Biochemist: The target is a VbhA antitoxin domain-containing protein from Cyanophyceae: MKVEHPNELPITEAEAKELEHLKKTIERAIEDGVITRAEFETIKGSIFRQGIISASQLNREISLYRQLVADKLGTGEIFAEPPQ

The starting nanobody is: QVQLQESGGGLVQAGGSLRLSCTTSGFTSSIDMVSWFRQAPGEEREFVGAIRLSDGSTDYADSVKGRFTISRDNAKNTFYLQMNSLKTEDTAVYYCAASDFDTSGYGGPAAYLYWGQGTQVTVSS

Here is the predicted structure of the unmutated complex.
Amino acid sequence: MKVEHPNELPITEAEAKELEHLKKTIERAIEDGVITRAEFETIKGSIFRQGIISASQLNREISLYRQLVADKLGTGEIFAEPPQ
Amino acid sequence: QVQLQESGGGLVQAGGSLRLSCTTSGFTSSIDMVSWFRQAPGEEREFVGAIRLSDGSTDYADSVKGRFTISRDNAKNTFYLQMNSLKTEDTAVYYCAASDFDTSGYGGPAAYLYWGQGTQVTVSS
């Protein structure tokens, strides 16, 4: 994790803990190479929670999702559960 | 690959209308939102409006409410931005963007993973 923009605030201890929790949630979900629909919804809900997320923290969480989920779906490193 | 391509930009007189198109390909079932942003020279990208793919509901920035309308044509994989009552301050490059996230209530570009290249809209007085 690093600050990429001149206007971003330093990460707080609470924000770092939230980011680490998100990372672990994603890592468990993709461990077997397949992400389920329920796991998708849990991850998405963790990122877009109401009320207290700063713009800097949103950027960090979206970047992590892009790296661990979206990019890997695009390259075929992981797969989404097919519709039932 | 998720791809978006804007078209329909151009020069229009104030008070006029213009319709932009965003042709899409490669959308996965994980994509929840399509949005339009705009960027004037020297400015940051500004949220214009969004459509949620699951139910078709729309939301708009206050500066364009009542003048701009987003719609979708599923048969053509195309989203439209209908711009009416154009003002000189609407002059900008317009982008369509897509996200895996339900971005309702968030107006910033950070939540959008996929972007088009933009189309110029110029409104003359």
């Amino acid at each position: 994790m690093k600050v990429e923009h001149p206007n971003e605030l330093p990460i707080t201890e609470a924000e770092a803990k939230e980011l680490e929790h998100l990372k672990k949630t994603i890592e468990r979900a993709i461990e077997d190479g397949v992400i389920t629909r329920a796991e998708f919804e849990t991850i998405k809900g963790s990122i877009f929670r109401q009320g207290i997320i700063s713009a800097s923290q949103l950027n960090r969480e979206i970047s992590l999702y892009r790296q661990l989920v979206a990019d890997k779906l695009g390259t075929g490193e992981i797969f989404a559960e097919p519709p039932q | 690959q998720v791809q978006l391509q804007e078209s329909g930009g151009g020069l229009v007189q104030a008070g006029g209308s213009l319709r932009l198109s965003c042709t899409t390909s490669g959308f996965t079932s994980s994509i929840d939102m399509v949005s339009w942003f705009r960027q004037a020279p020297g400015e940051e990208r500004e949220f214009v409006g969004a459509i949620r793919l699951s139910d078709g509901s729309t939301d708009y920035a206050d500066s364009v409410k009542g003048r701009f309308t987003i719609s979708r044509d599923n048969a053509k994989n195309t989203f439209y931005l209908q711009m009416n009552s154009l003002k000189t301050e609407d002059t900008a490059v317009y982008y369509c963007a897509a996200s895996d996230f339900d971005t309702s209530g968030y107006g910033g570009p950070a939540a959008y993973l996929y972007w088009g290249q933009g189309t110029q809209v110029t409104v003359s007085s």

Structural biologist: All structures and outcomes here come from computed predictions of the interface, not measurements.

Biochemist: Numbering sequentially along each chain, what do you expect S29T in CDR1 and Y114M in CDR3 to do to binding?

Structural biologist: Probably weaken it, so the start remains the parent sequence. One adds a branch and the other removes a ring, but neither design has a reliable placement to explain the drop.

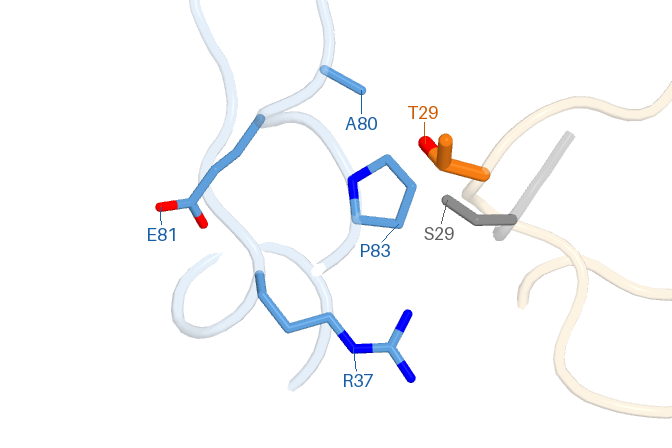
S29T near target Arg37, Ala80, Glu81 and Pro83, with the old side chain gray, the new orange and target residues blue. The close-ups each come from a single predicted structure, whose polar contacts are dashed; the text follows the consensus of the predictions, so the two can differ.

Biochemist: Does F101E in CDR3 make a better or worse binder?

Structural biologist: A worse one, by prediction. Trading an aromatic ring for a charge may sacrifice hydrophobic contact, though both placements are uncertain.

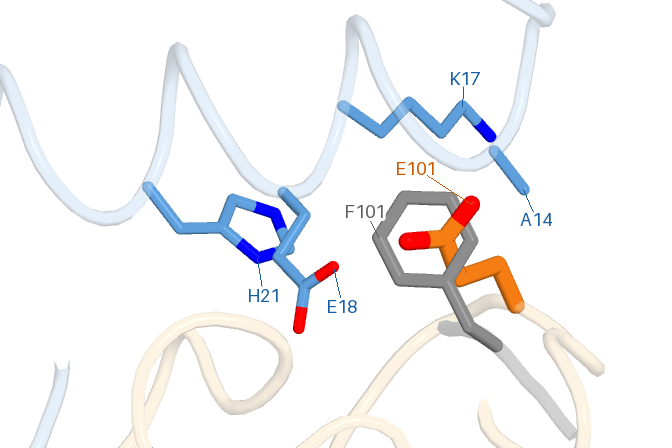
F101E near target Ala14, Lys17, Glu18 and His21, with the old binder laid onto the new pose.

Biochemist: How does binding shift with T103M and A110D in CDR3?

Structural biologist: Predicted binding shifts downward. The pair adds length and a negative charge, but there are no trustworthy contacts to show which matters.

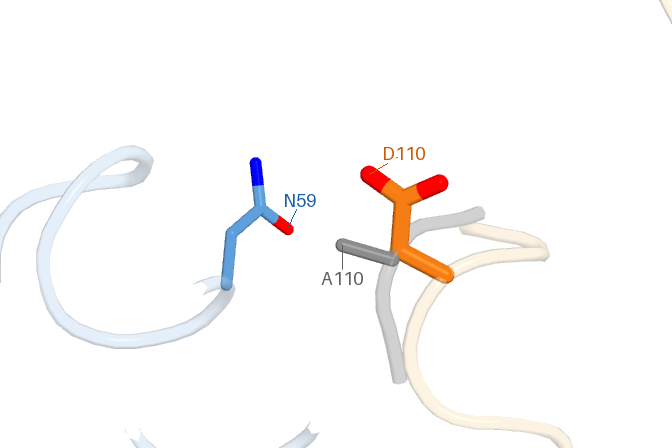
A110D beside target Asn59.

Biochemist: Is the variant with S30L in CDR1 and G105L in CDR3 stronger or weaker?

Structural biologist: Far stronger in the prediction, and it becomes the parent sequence. The nanobody now has a well-defined position, with its Leu30 against target Phe40, Leu73 and Ala80, while its Leu105 makes no consistent contact. Leucine plausibly suits that hydrophobic patch better than small, polar serine, though this trial cannot separate the substitutions.

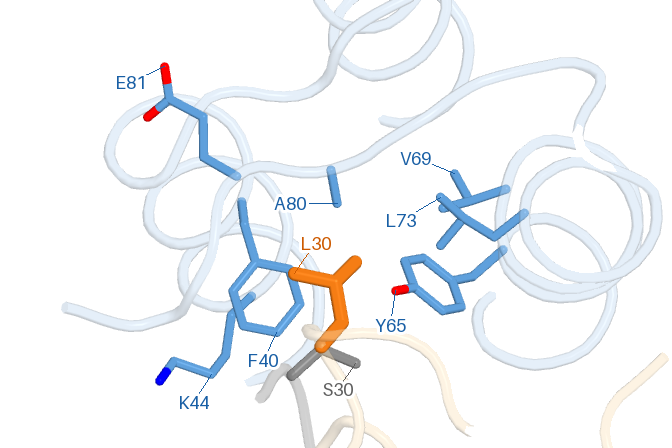
S30L among target Phe40, Tyr65, Val69, Leu73 and Ala80.

Biochemist: If we make Y114V, do we lose affinity?

Structural biologist: Yes, predicted affinity falls sharply. Binder Tyr114 rests on target Ala70, and with valine the whole placement becomes uncertain. The ring may provide reach or loop support that a short, branched side chain cannot.

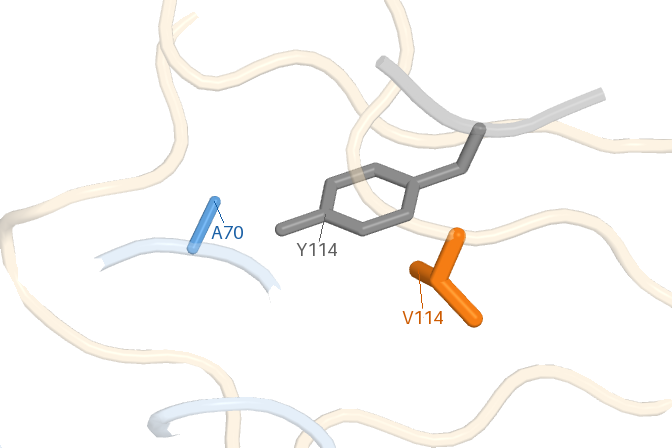
Y114V beside target Ala70.

Biochemist: What would you expect from Y106R in CDR3?

Structural biologist: Probably much stronger binding, so it joins the parent sequence. Where tyrosine lies against target Phe48, arginine hydrogen-bonds to that residue's backbone. Binder Asp102 also gains a salt bridge to target Lys44, and binder Thr103 settles against Phe48. A long hydrogen-bond donor seems to help seat the neighboring stretch of loop.

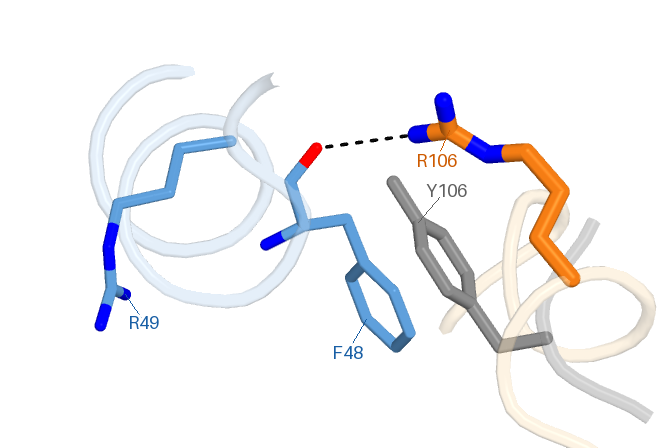
Y106R beside target Phe48 and Arg49.

Biochemist: Do R106V and L113D, both in CDR3, make it better or worse?

Structural biologist: Far worse, as modelled. Binder Val106 meets target Phe48 and Ile62 but lacks the hydrogen bond. Binder Leu113 lies on target Tyr65 and forms a backbone hydrogen bond with Arg66, whereas aspartate contacts Ala70 and forms a salt bridge with Arg66. The nanobody shifts, gaining some contacts but losing those of its Asp102 with Lys44 and its Thr103 and Ala111 with Phe48. The new charge pair apparently cannot compensate.

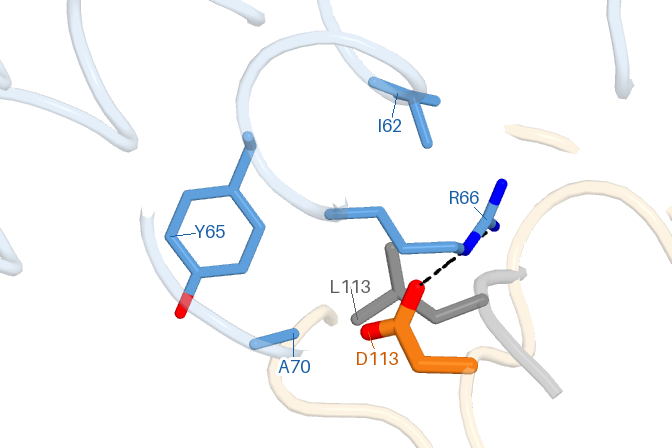
L113D among target Ile62, Tyr65, Arg66 and Ala70.

Biochemist: Which way does binding move with T28P in CDR1 and Y114N?

Structural biologist: Steeply downward in the prediction. Binder Thr28 sits against target Leu73 and Tyr114 now only grazes target Ala70, while the variant has no dependable placement. Proline may distort CDR1, or losing the ring may unsettle CDR3.

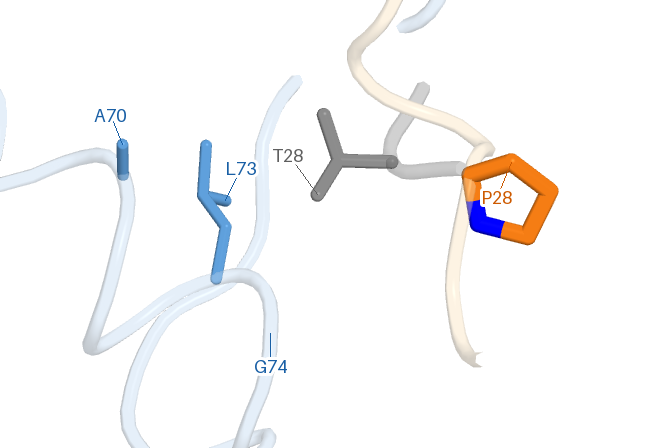
T28P near target Ala70, Leu73 and Gly74, with the variant laid onto the earlier pose.

Biochemist: Is A110H stronger or weaker than the parent sequence?

Structural biologist: Predicted to be much weaker. Alanine contacts target Leu58, and histidine reaches Asn59 too, but the binder loses its Asp102 salt bridge and its Ala111 contact with target Phe48. The bulkier ring may push the loop out of its close fit.

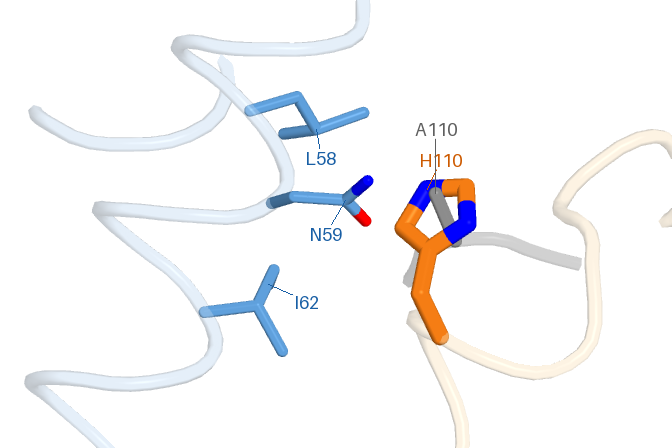
A110H beside target Leu58, Asn59 and Ile62.

Biochemist: Does Y112P in CDR3 cost affinity?

Structural biologist: Yes, computed affinity drops greatly. Binder Tyr112 only brushes target Arg66, yet with proline the nanobody has no clear position. Proline restricts the backbone and removes its amide hydrogen, so loop shape may be the issue.

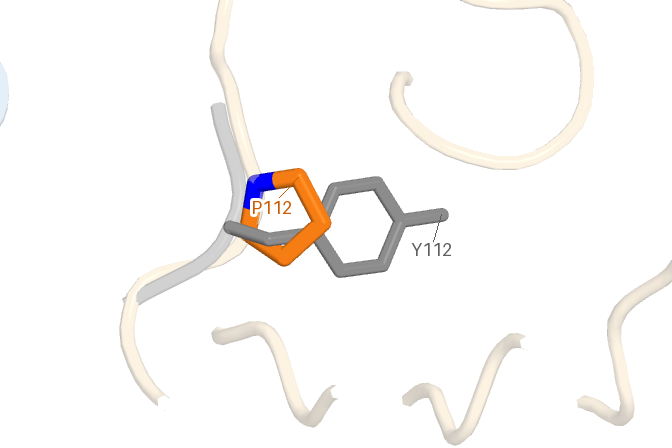
Y112P, with the variant laid onto the earlier pose and no target residue close enough to draw.

Biochemist: What should L113V with Y114L do to binding?

Structural biologist: Probably weaken it severely. The original residues meet target Tyr65, Arg66 and, lightly, Ala70, but the variant cannot be placed reliably. Both replacements are hydrophobic, which suggests that shape matters here too.

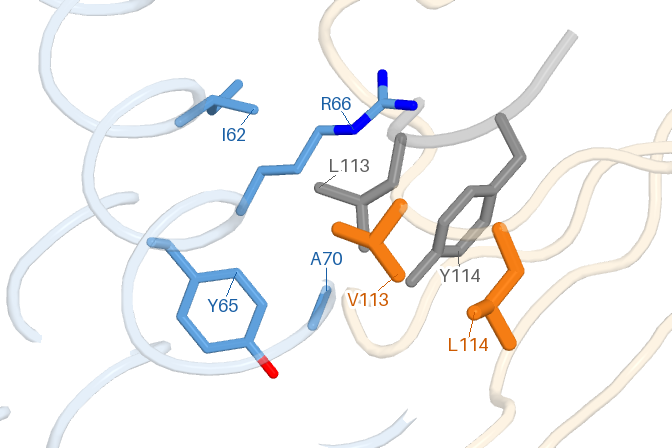
L113V and Y114L near target Ile62, Tyr65, Arg66 and Ala70.

Biochemist: Is the binder better or worse with Y112S and L113F?

Structural biologist: Much worse, by prediction. Contacts with target Tyr65 and Arg66 give way to an uncertain placement. Serine may withdraw loop support, or phenylalanine may crowd the target helix.

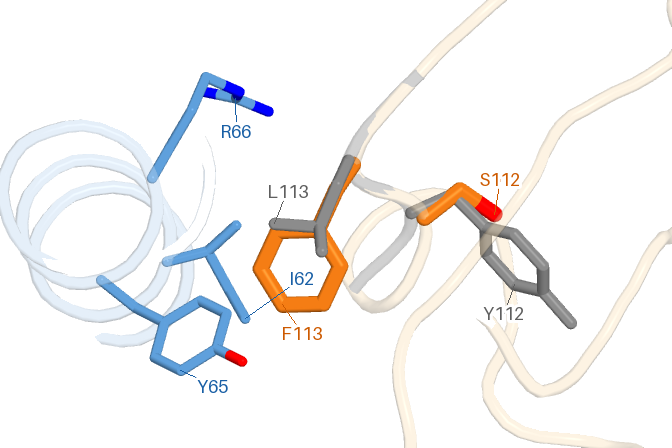
L113F and Y112S near target Ile62, Tyr65 and Arg66, with the variant laid onto the earlier pose.

Biochemist: How does binding respond to T28F plus A111F in CDR3?

Structural biologist: It is expected to fall a long way. Binder Thr28 and Ala111 fit against target Leu73 and Phe48 respectively, and with both enlarged no convincing arrangement emerges. Either ring might be too bulky.

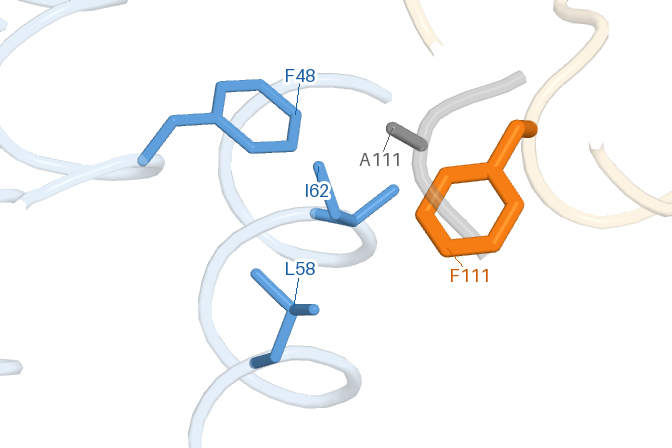
A111F among target Phe48, Leu58 and Ile62.

Biochemist: Does S29G with S104K in CDR3 give a stronger or weaker binder?

Structural biologist: A far weaker one, as modelled. Binder Ser29 skims target Ala80 and Ser104 skims target Phe48, while neither replacement holds a contact. The nanobody moves, losing its Asp102 salt bridge and Thr103 packing. Glycine's flexibility or lysine's size and charge could disturb the loops.

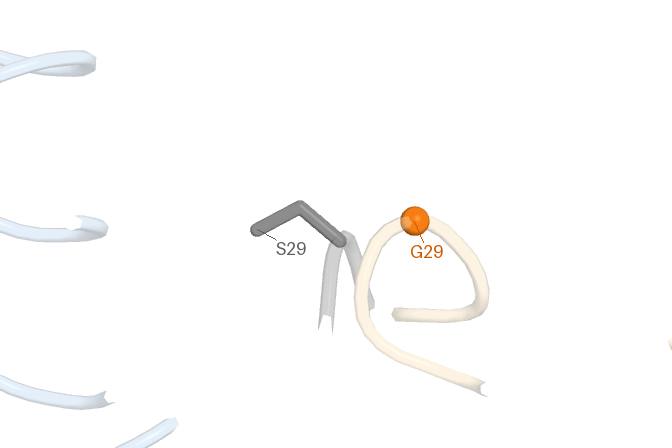
S29G, with the old binder laid onto the new pose and no target residue close enough to draw.

Biochemist: If we make T28F and L30M, do we lose affinity?

Structural biologist: Yes, predicted affinity falls heavily. The original residues cover target Phe40, Leu73 and Ala80, whereas the variant's position is unresolved. That patch may prefer compact side chains. T28F is shared with another poor variant, but is never tested alone.

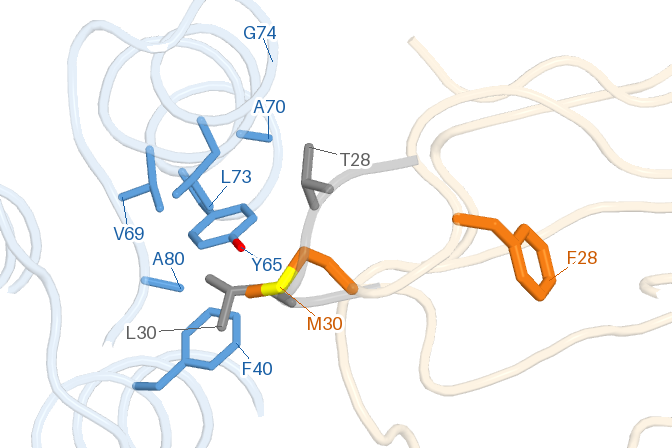
L30M and T28F near target Phe40, Val69, Leu73 and Ala80.

Biochemist: What do you expect from G108N and A111I in CDR3?

Structural biologist: Probably stronger binding, and both are kept. Binder Asn108 lightly touches target Val3 and Leu58, where glycine has no regular contact. Binder Ile111 retains alanine's contact with target Phe48, and binder Leu105 now nestles against target Met1, Val3 and Phe48. Fuller hydrophobic packing may explain the gain, though neither substitution can be credited alone.

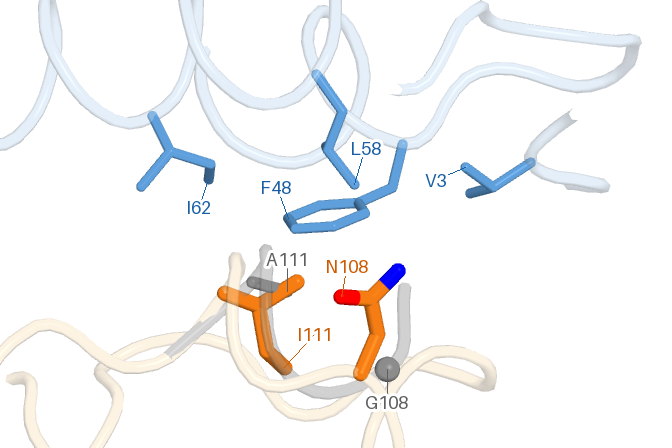
A111I and G108N among target Val3, Phe48, Leu58 and Ile62.

Biochemist: Which design ranks best overall?

Structural biologist: The one carrying S30L, G105L, Y106R, G108N and A111I, predicted to bind far better than the start: QVQLQESGGGLVQAGGSLRLSCTTSGFTSLIDMVSWFRQAPGEEREFVGAIRLSDGSTDYADSVKGRFTISRDNAKNTFYLQMNSLKTEDTAVYYCAASDFDTSLRGNPAIYLYWGQGTQVTVSS

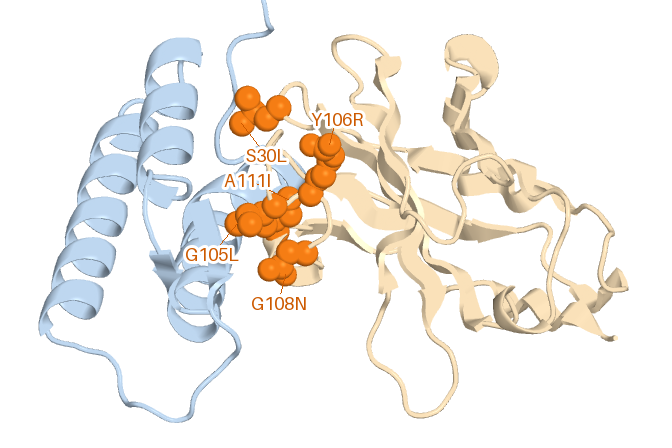
The final complex, with the target pale blue, the binder pale orange and side chains that differ from the start as orange spheres.

Biochemist: What does this target want from a binder?

Structural biologist: The predictions favor closely fitted hydrophobic contacts supported by hydrogen bonds. In CDR1, that means compact Thr28 on target Leu73 and aliphatic Leu30 on target Phe40, Leu73 and Ala80. In CDR3, aromatic Phe101 lies among target Phe40, Lys44, Ile47, Phe48, Ile62 and Tyr65. Beside it, binder Asp100 hydrogen-bonds to target Tyr65, and binder Asp102 makes a backbone hydrogen bond with target Lys44.

Binder Thr103, Leu105 and Ile111 gather around target Phe48. Binder Tyr112 makes a backbone hydrogen bond with target Arg66, and binder Leu113 lies against target Tyr65 and Arg66. The predictions also favor arginine at binder position 106, small alanine at 110 and tyrosine at 114, although these are not among the main final contacts.

They disfavor glutamate at 101, histidine at 110, proline at 112 and valine at 114, along with every tested pair that replaces Thr28 or Leu113. An added contact appears to be a poor trade when it disturbs CDR3's fit around target Lys44 and Phe48.